The target is a GNAT family acetyltransferase from Eubacteriales.

Target sequence: MIIEIAQSKDEPKIAKLDYHIPPSRLGECIRSGQVYVLKDDPTKNGGQDHRLKAPVVGVLRYSLFWRTIPFLDLLYIDDAYRRQGFGTQMMHDWETEMKKRGYKYVMTSTQADESAWQFYEKLGYHKVGGFLPPEQEAEELIYLKQLKLTEEG

Starting minibinder: GEEEIFEILAKHGYSREVFEEALEAALKAIEEGKSLEEQFEAFLDTVWAAGKREKLSSGAFSEELHELLEEELERRSQ

A model of the two together, with the target as the first chain:
């Protein structure tokens, strides 16, 4: 299993998994380095097919809230690969890169009627707010994690 | 080919009209000198919008569709 920053050639495989935004907007996110992919390891294929590309079985996409705070928009793992620690690993890799780039905080959100908040709390995120979006029945809960021990940085 | 692309879309609930609109969007991108990636996205955005409107799944967005579409767009760009 490989976790890496997505490249433009990955877009067709990602679009099936990240159906929440138009492919052109997904393409912009990929070109901006805002998408990570989980790929099934191709080194086990015996090297017979030069066109063979590893299946994309997970996607992490983020944006910059207020243009300055990395905000996780989507973490998706294909059902067959769930509960094997890959979601945690993708989050760790992403948070490590955000820290390396100098970001002090990361954020995400989830609907109150979903169990994803347990996953984020286990990863060290804390609820910092919520709101009720205009066309959503459940409250959207906002989560924050500090990446550094000091406020300076 | 073109018909193979339509057959995949039709299997997932898309009309020929949507296919023709998507192809027209891609051909316009070719005419404007846009990259292969942008031509691809123009086609797929049209399919995506129709699918959201009709509440269709993402099932049409397969590797097979992408391969056939890439071949067709490369052929038309020459």
């Amino acid at each position: 299993m490989i976790i890496e920053i997505a490249q433009s050639k990955d877009e067709p495989k990602i679009a099936k998994l990240d159906y929440h935004i138009p492919p052109s907007r997904l393409g912009e996110c990929i070109r901006s380095g805002q998408v990570y992919v989980l790929k099934d390891d191709p080194t086990k294929n015996g090297g017979q097919d030069h066109r063979l590309k590893a299946p994309v079985v997970g996607v992490l996409r983020y944006s910059l809230f207020w243009r300055t705070i990395p905000f996780l928009d989507l973490l998706y793992i294909d059902d067959a690969y769930r509960r094997q620690g890959f979601g945690t690993q993708m989050m760790h890799d992403w948070e490590t890169e955000m820290k390396k780039r100098g970001y002090k905080y990361v954020m995400t959100s989830t609907q109150a009627d979903e169990s994803a908040w347990q996953f984020y709390e286990k990863l060290g995120y804390h609820k910092v707010g919520g709101f009720l979006p205009p066309e959503q029945e459940a409250e959207e809960l906002i989560y924050l994690k500090q990446l550094k021990l000091t406020e300076e940085g | 080919g073109e018909e193979e692309i339509f057959e995949i879309l039709a299997k997932h609930g898309y009309s020929r009209e949507v296919f023709e609109e998507a192809l027209e969007a891609a051909l316009k991108a070719i005419e404007e000198g846009k990259s292969l990636e942008e031509q691809f996205e123009a086609f797929l955005d049209t399919v995506w919008a129709a699918g959201k409107r009709e509440k269709l799944s993402s099932g049409a967005f397969s590797e097979e569709l992408h391969e056939l579409l890439e071949e067709e767009l490369e052929r038309r760009s020459q």

All structures and outcomes here are computed rather than measured, so real binding may differ.

Trial 1 applies W48M/G59D to the starting binder, our first reference, and is predicted to yield a far looser binder. In the reference, W48 on binder helix 3 hydrogen bonds to the backbone of target Y19 and I21 and lies against both, as well as P22 and P23. Binder G59, in a loop, only grazes target K16. The variant cannot be placed reliably on the target. Methionine lacks tryptophan's broad ring and NH donor, a plausible cause, though replacing a flexible glycine may also hurt. Neither mutation is kept.

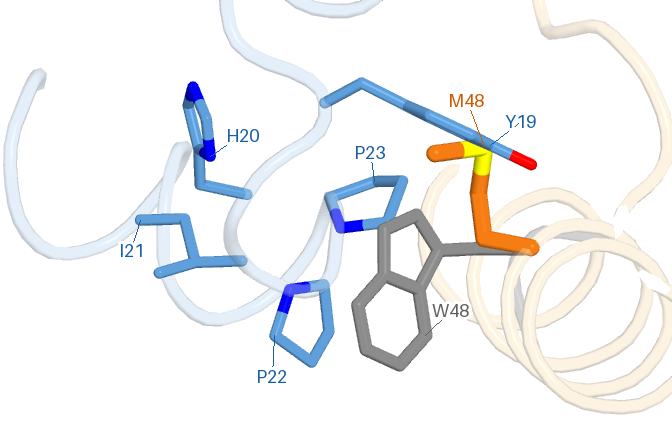
W48M overlaid on the reference pose beside target Y19 through P23, with the old side chain gray, the new one orange and target residues blue. Here and below, any dashes link polar atoms that lie close in one sampled model; the discussion ignores those that don't recur across predictions.

In trial 2, looking at H66W, the predicted binding verdict is favorable. The histidine, on binder helix 4, rests against target P12, while tryptophan covers both P12 and E11. The larger ring probably buries more surface, since proline and the carbon stem of glutamate both make reasonable partners for an aromatic face. The gain comes even though binder E41 stops packing against target E11 and binder F61 leaves target K16. This variant becomes the reference.

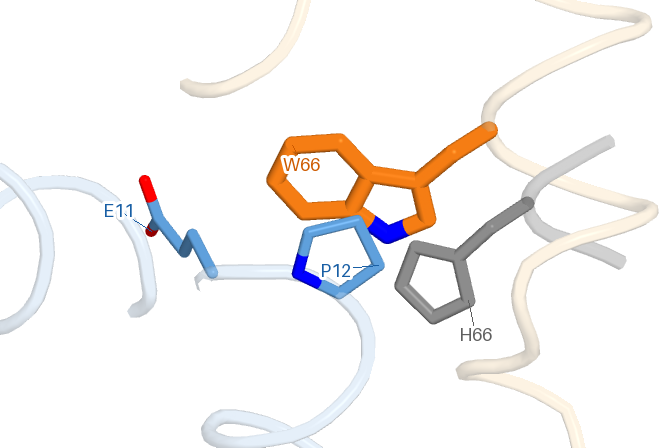
H66W beside target E11 and P12.

For trial 3, introduce E37M/S58Y and what you get is an improvement in modelled binding. On binder helix 3, E37 forms a salt bridge with target R31 but also sits near the negative charge of target E11. Methionine gives up both the attraction and the repulsion and leans on E11. In the binder loop, S58 touches target K16 and Y19 and hydrogen bonds to the K16 backbone, whereas tyrosine spreads over target A15, Y19 and P23.

The binder shifts, so that its S62 gains a hydrogen bond to the target P12 backbone and its K52 loses hold of target Y19. Added nonpolar contact may explain the gain, but neither mutation can be credited separately. Both enter the reference.

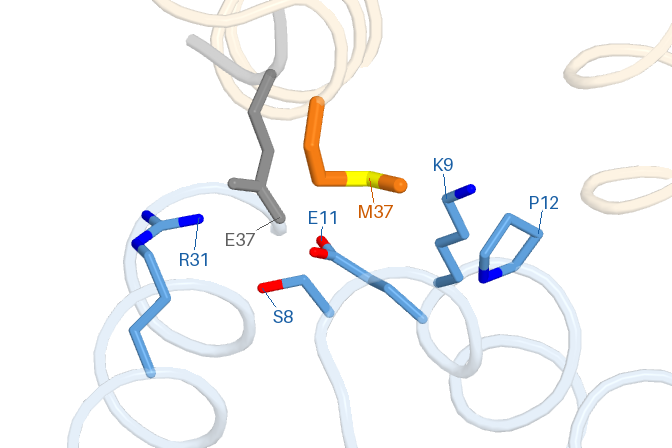
E37M with target S8, E11, P12 and R31.

When trial 4 puts E41L/W48L/S57F into the binder, predicted affinity falls sharply. Binder E41, on helix 3, contacts target E11, P23 and S24 and pairs with target R31, while binder loop residue S57 only brushes target Y19. Leucine can supply neither the salt bridge at 41 nor the ring NH at 48. No dependable arrangement emerges, so there are no new contacts to inspect. Losing W48 is a feature shared with trial 1, which makes it a suspect without isolating it. The reference stays.

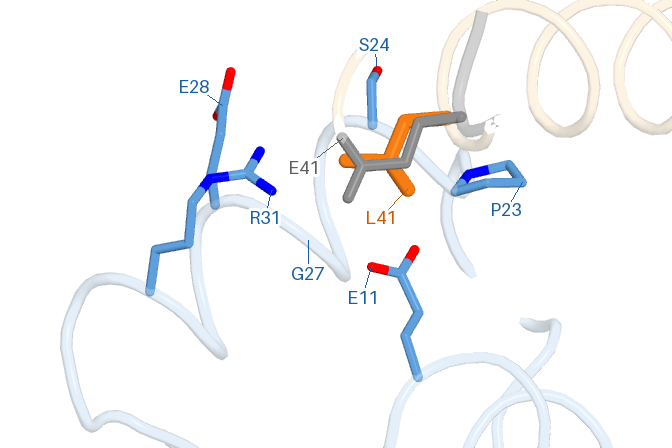
E41L overlaid on the reference pose, near target E11, P23, S24 and R31.

Trial 5, M37N/S57V/W66Y, is expected to yield a looser binder. Asparagine loses methionine's contact with target E11 and scarcely reaches target R31, and valine at 57 finds no lasting partner. Tyrosine at 66 meets target E11, P12 and A15, where the reference tryptophan now meets only P12. However, the binder moves, and its E41 and Y58 both come away from target P23. Broader contact at one position evidently need not improve the whole interface. All three mutations are dropped.

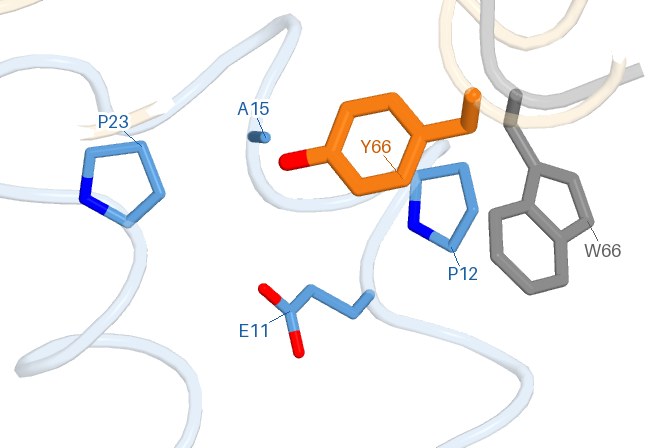
W66Y among target E11, P12, A15 and P23.

Looking at W66L in trial 6, the computed verdict is unfavorable. Leucine still touches target P12, as tryptophan does. The losses lie elsewhere: binder E41 and Y58 leave target P23, and binder S62 loses its hydrogen bond to the P12 backbone. This suggests that the large ring helps seat the binder in a way that a smaller hydrophobic group does not. W66 stays.

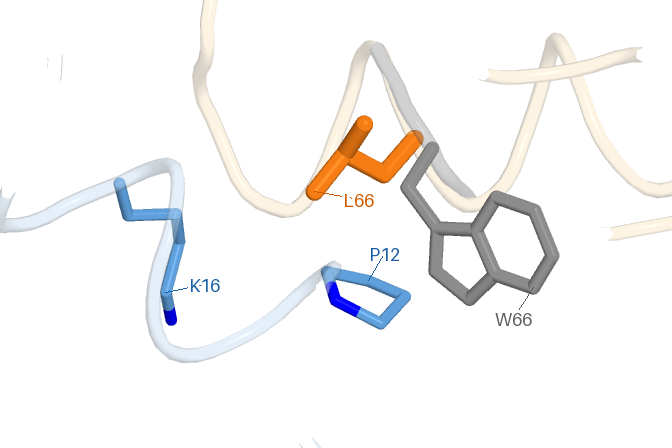
W66L near target P12 and K16, with the old binder overlaid on the new pose.

Introduce E63D/W66F in trial 7 and the prediction is a decline in binding. E63, on binder helix 4, lies against target P12 and K13 and forms a salt bridge with K13. The shorter aspartate gives up that packing and pairs with target K16 instead. Phenylalanine at 66 keeps target P12 and adds K16, but the hydrogen bond from binder S62 disappears again. Either smaller side chain could be responsible, and neither is kept.

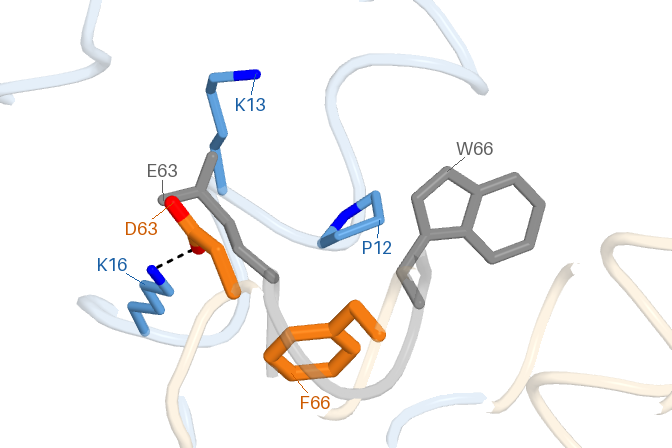
E63D/W66F with target P12, K13 and K16.

In trial 8, when you put M37T into the binder, expected affinity falls. The short, branched threonine no longer rests on target E11 and only skims target R31. The binder repositions: its W66 gains target E11, but its E41 stops packing there, its Y58 leaves target P23 and its S62 loses the backbone hydrogen bond. Together with asparagine in trial 5, this hints that position 37 needs a longer side chain to engage the target. The reference is unchanged.

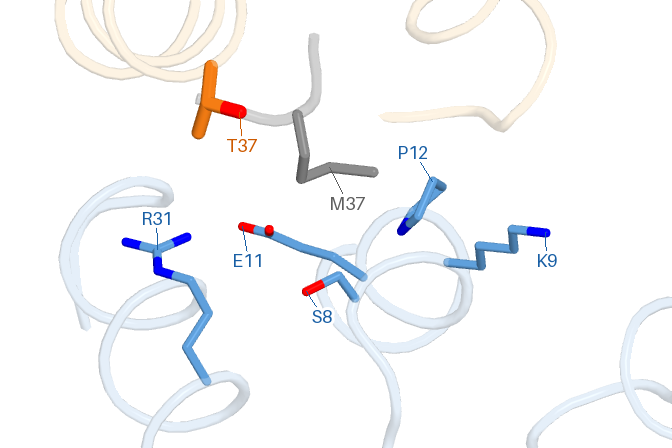
M37T with target S8, E11, P12 and R31.

Trial 9 applies F61Y and yields what is modelled as a looser binder. In this reference, F61 of the binder loop has no consistent target partner. Tyrosine reaches target K16, but binder Y58 loses target P23 and binder S62 loses its bond to target P12. Accommodating the added hydroxyl may disturb the neighboring loop residues by more than the new contact repays. F61 is retained.

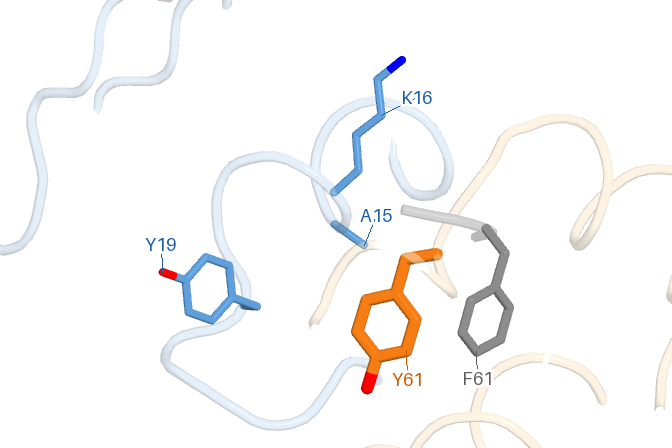
F61Y beside target A15, K16 and Y19.

For D45L/Y58Q/E63Y, trial 10, the predicted verdict is strongly unfavorable. D45, on binder helix 3, hydrogen bonds to both the backbone and the side chain of target S24, which a leucine side chain cannot do. Glutamine at 58 removes the ring that covers target A15, Y19 and P23, and tyrosine at 63 removes the charge that pairs with target K13. With three parts of the interface altered and no trustworthy placement of the variant, the damage cannot be apportioned. The reference stands.

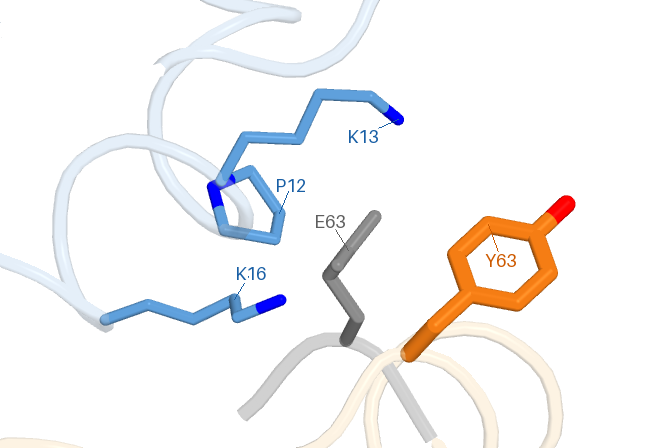
E63Y overlaid on the reference pose, near target P12, K13 and K16.

Introduce G1S/M37E/E41Y in trial 11 and you get an improvement in predicted binding. Glutamate at binder position 41 pairs with target R31 but sits close to the like charge of target E11. Tyrosine hydrogen bonds to E11 instead, while keeping the packing against target E11, P23 and S24. Meanwhile, the restored glutamate at 37 takes over the salt bridge to R31. Binder position 1 makes no stable target contact in either form.

Elsewhere, binder F61 settles onto target A15 and P23 and binder W66 gains target E11, although binder Y58, S62 and E63 give up some contacts. A reasonable reading is that a repulsion has become a hydrogen bond without leaving R31 unpaired. All three mutations pass into the new reference.

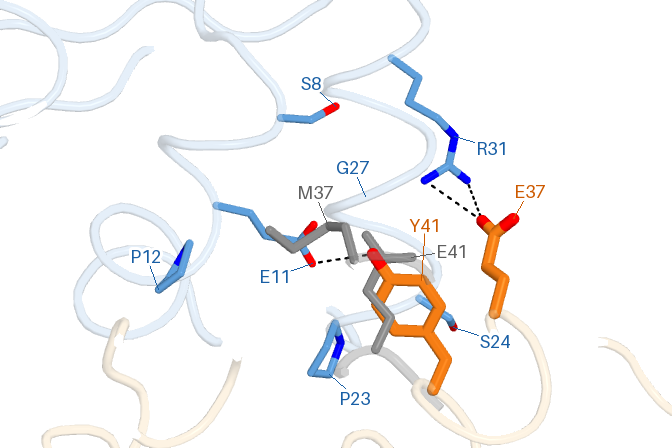
M37E/E41Y with target E11, P23, S24 and R31.

When you put Y41A into the binder in trial 12, computed affinity falls steeply. Alanine loses the hydrogen bond to target E11 and the packing across target E11, P23 and S24, leaving only a faint touch on S24. Binder F61 also comes off target A15. This single mutation shows how much the prediction depends on Y41, though it does not separate the ring's contribution from the hydroxyl's. Y41 stays.

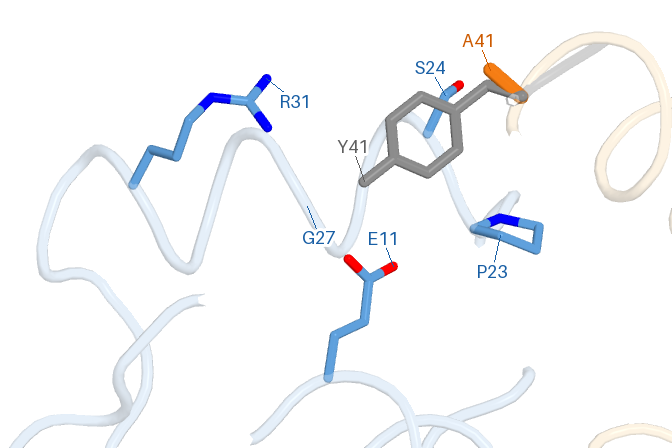
Y41A facing target E11, P23, S24 and R31.

Trial 13, S62M, yields a binder predicted to be about equivalent to the reference. Serine, in the binder loop, now only grazes target P12, while methionine lies against target P12 and A15. Binder Y58 regains target P23, and binder E63 regains its salt bridge with target K13. In exchange, binder F61 loses target A15 and P23, and binder W66 loses A15. Methionine seems to compete for surface that its neighbors already cover, and it is not carried forward.

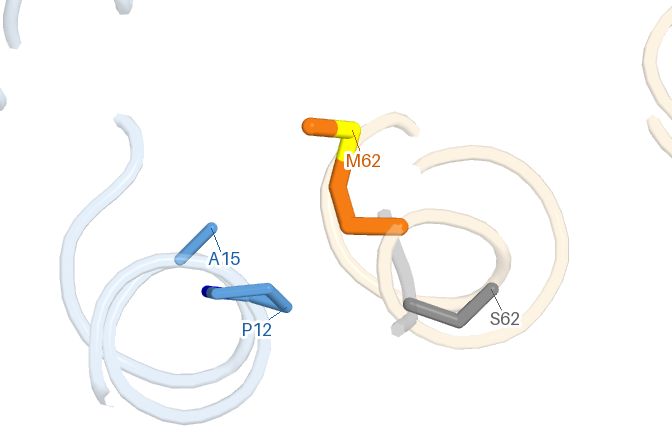
S62M beside target P12 and A15.

Looking at L44Y/W66K in trial 14, the modelled verdict is very unfavorable. Position 44, on binder helix 3, contacts target P23 as either leucine or tyrosine. At 66, tryptophan spans target E11, P12 and A15, but lysine keeps only P12 and forms no salt bridge with E11 despite its opposite charge. Binder F61 also loses target A15 and P23. Removing the broad ring is a likely cost, consistent with trial 6, though extra bulk at 44 may contribute. Both mutations are discarded.

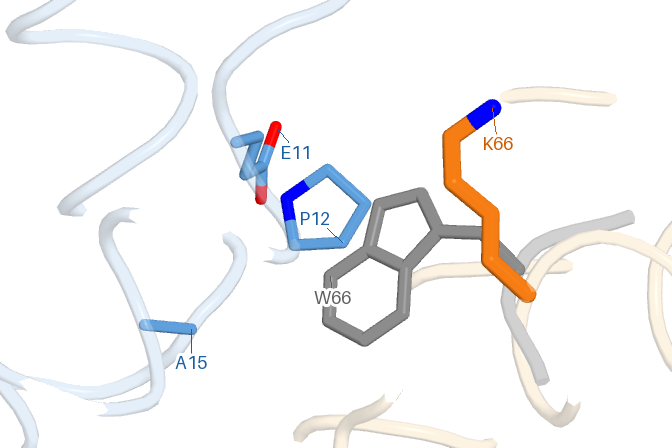
W66K with target E11, P12 and A15.

Introduce L44Y/F61W/W66K in trial 15 and the result is a large decline in expected binding. Tryptophan at 61 keeps phenylalanine's contacts with target A15 and P23 and extends to target E11 and P12. Binder Y44 still meets P23, while binder K66 has no persistent target contact. The patch that W66 covers is thus reached from another position without rescuing the design. The contacts do not explain why, and L44Y remains a possible cause in both trials. The reference holds.

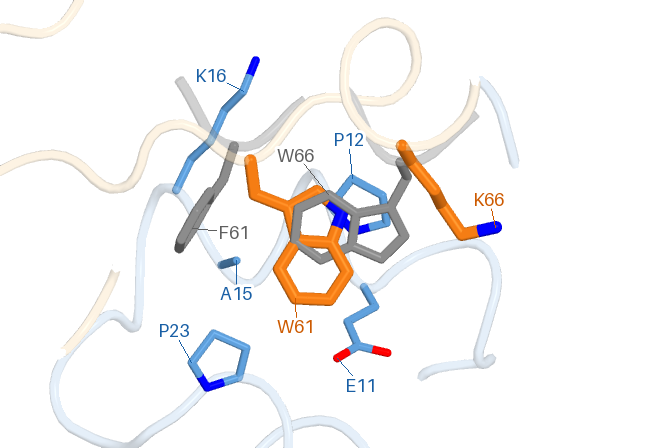
F61W/W66K among target E11, P12, A15, K16 and P23.

When trial 16 puts Y41E/D45R/W48F into the binder, predicted affinity drops greatly, and no credible bound arrangement is found. Each mutation removes hydrogen bonding chemistry from binder helix 3. Glutamate takes away the hydroxyl that bonds to target E11, arginine replaces the compact acceptor at target S24 with a long donor, and phenylalanine has no ring NH for the backbone of target Y19 and I21. Any of these could matter, and none of the mutations is kept.

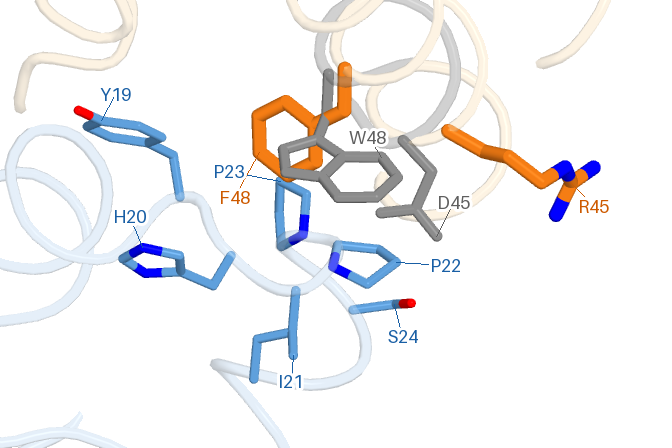
D45R/W48F overlaid on the reference pose, along target Y19 through S24.

For Y41E alone, trial 17, the computed verdict is strongly unfavorable. Glutamate still touches target P23 and S24 and forms a salt bridge with target R31, but the hydrogen bond to target E11 gives way to a close pair of negative charges. Binder F61 and W66 both leave target A15, and binder E63 moves from target P12 to K13. Repulsion is probably only part of the cost, because uncharged alanine also fares badly here. The reference keeps Y41.

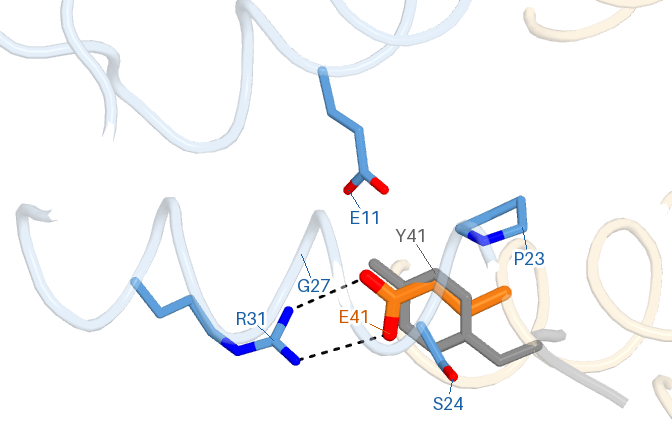
Y41E near target E11, P23, S24 and R31.

The best design overall is the one from trial 11, predicted to bind far better than the start. It carries G1S/E41Y/S58Y/H66W, with position 37 back at its original glutamate.

Final sequence: SEEEIFEILAKHGYSREVFEEALEAALKAIEEGKSLEEQFYAFLDTVWAAGKREKLSYGAFSEELWELLEEELERRSQ

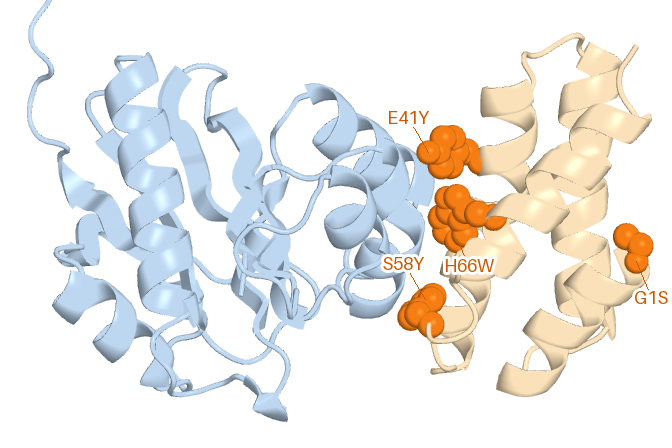
The final complex, with the target pale blue, the binder pale orange and the side chains that differ from the start as orange spheres.

Against this target, the predictions favor aromatic side chains spread over target P12, A15, Y19 and P23, supported by well-placed polar contacts. The clearest evidence is for tyrosine at binder position 41, which packs against target P23 and S24 while hydrogen bonding to target E11, and for tryptophan at 66, which covers target E11, P12 and A15. Binder W48 offers a ring and a donor to the target loop around I21, and binder D45 accepts hydrogen bonds from target S24. Both look worth preserving, although they are only ever changed alongside other residues. Binder Y58, F61 and L44 add packing, and position 37 appears to suit a long side chain, with glutamate reaching target R31.

The predictions disfavor an acid or a very small residue at binder position 41, smaller replacements for W66, short polar residues at 37 and, in the setting tested, a hydroxyl on F61. They also give little reward for a new contact that comes at the expense of its neighbors, so judge each mutation by what happens across the whole interface.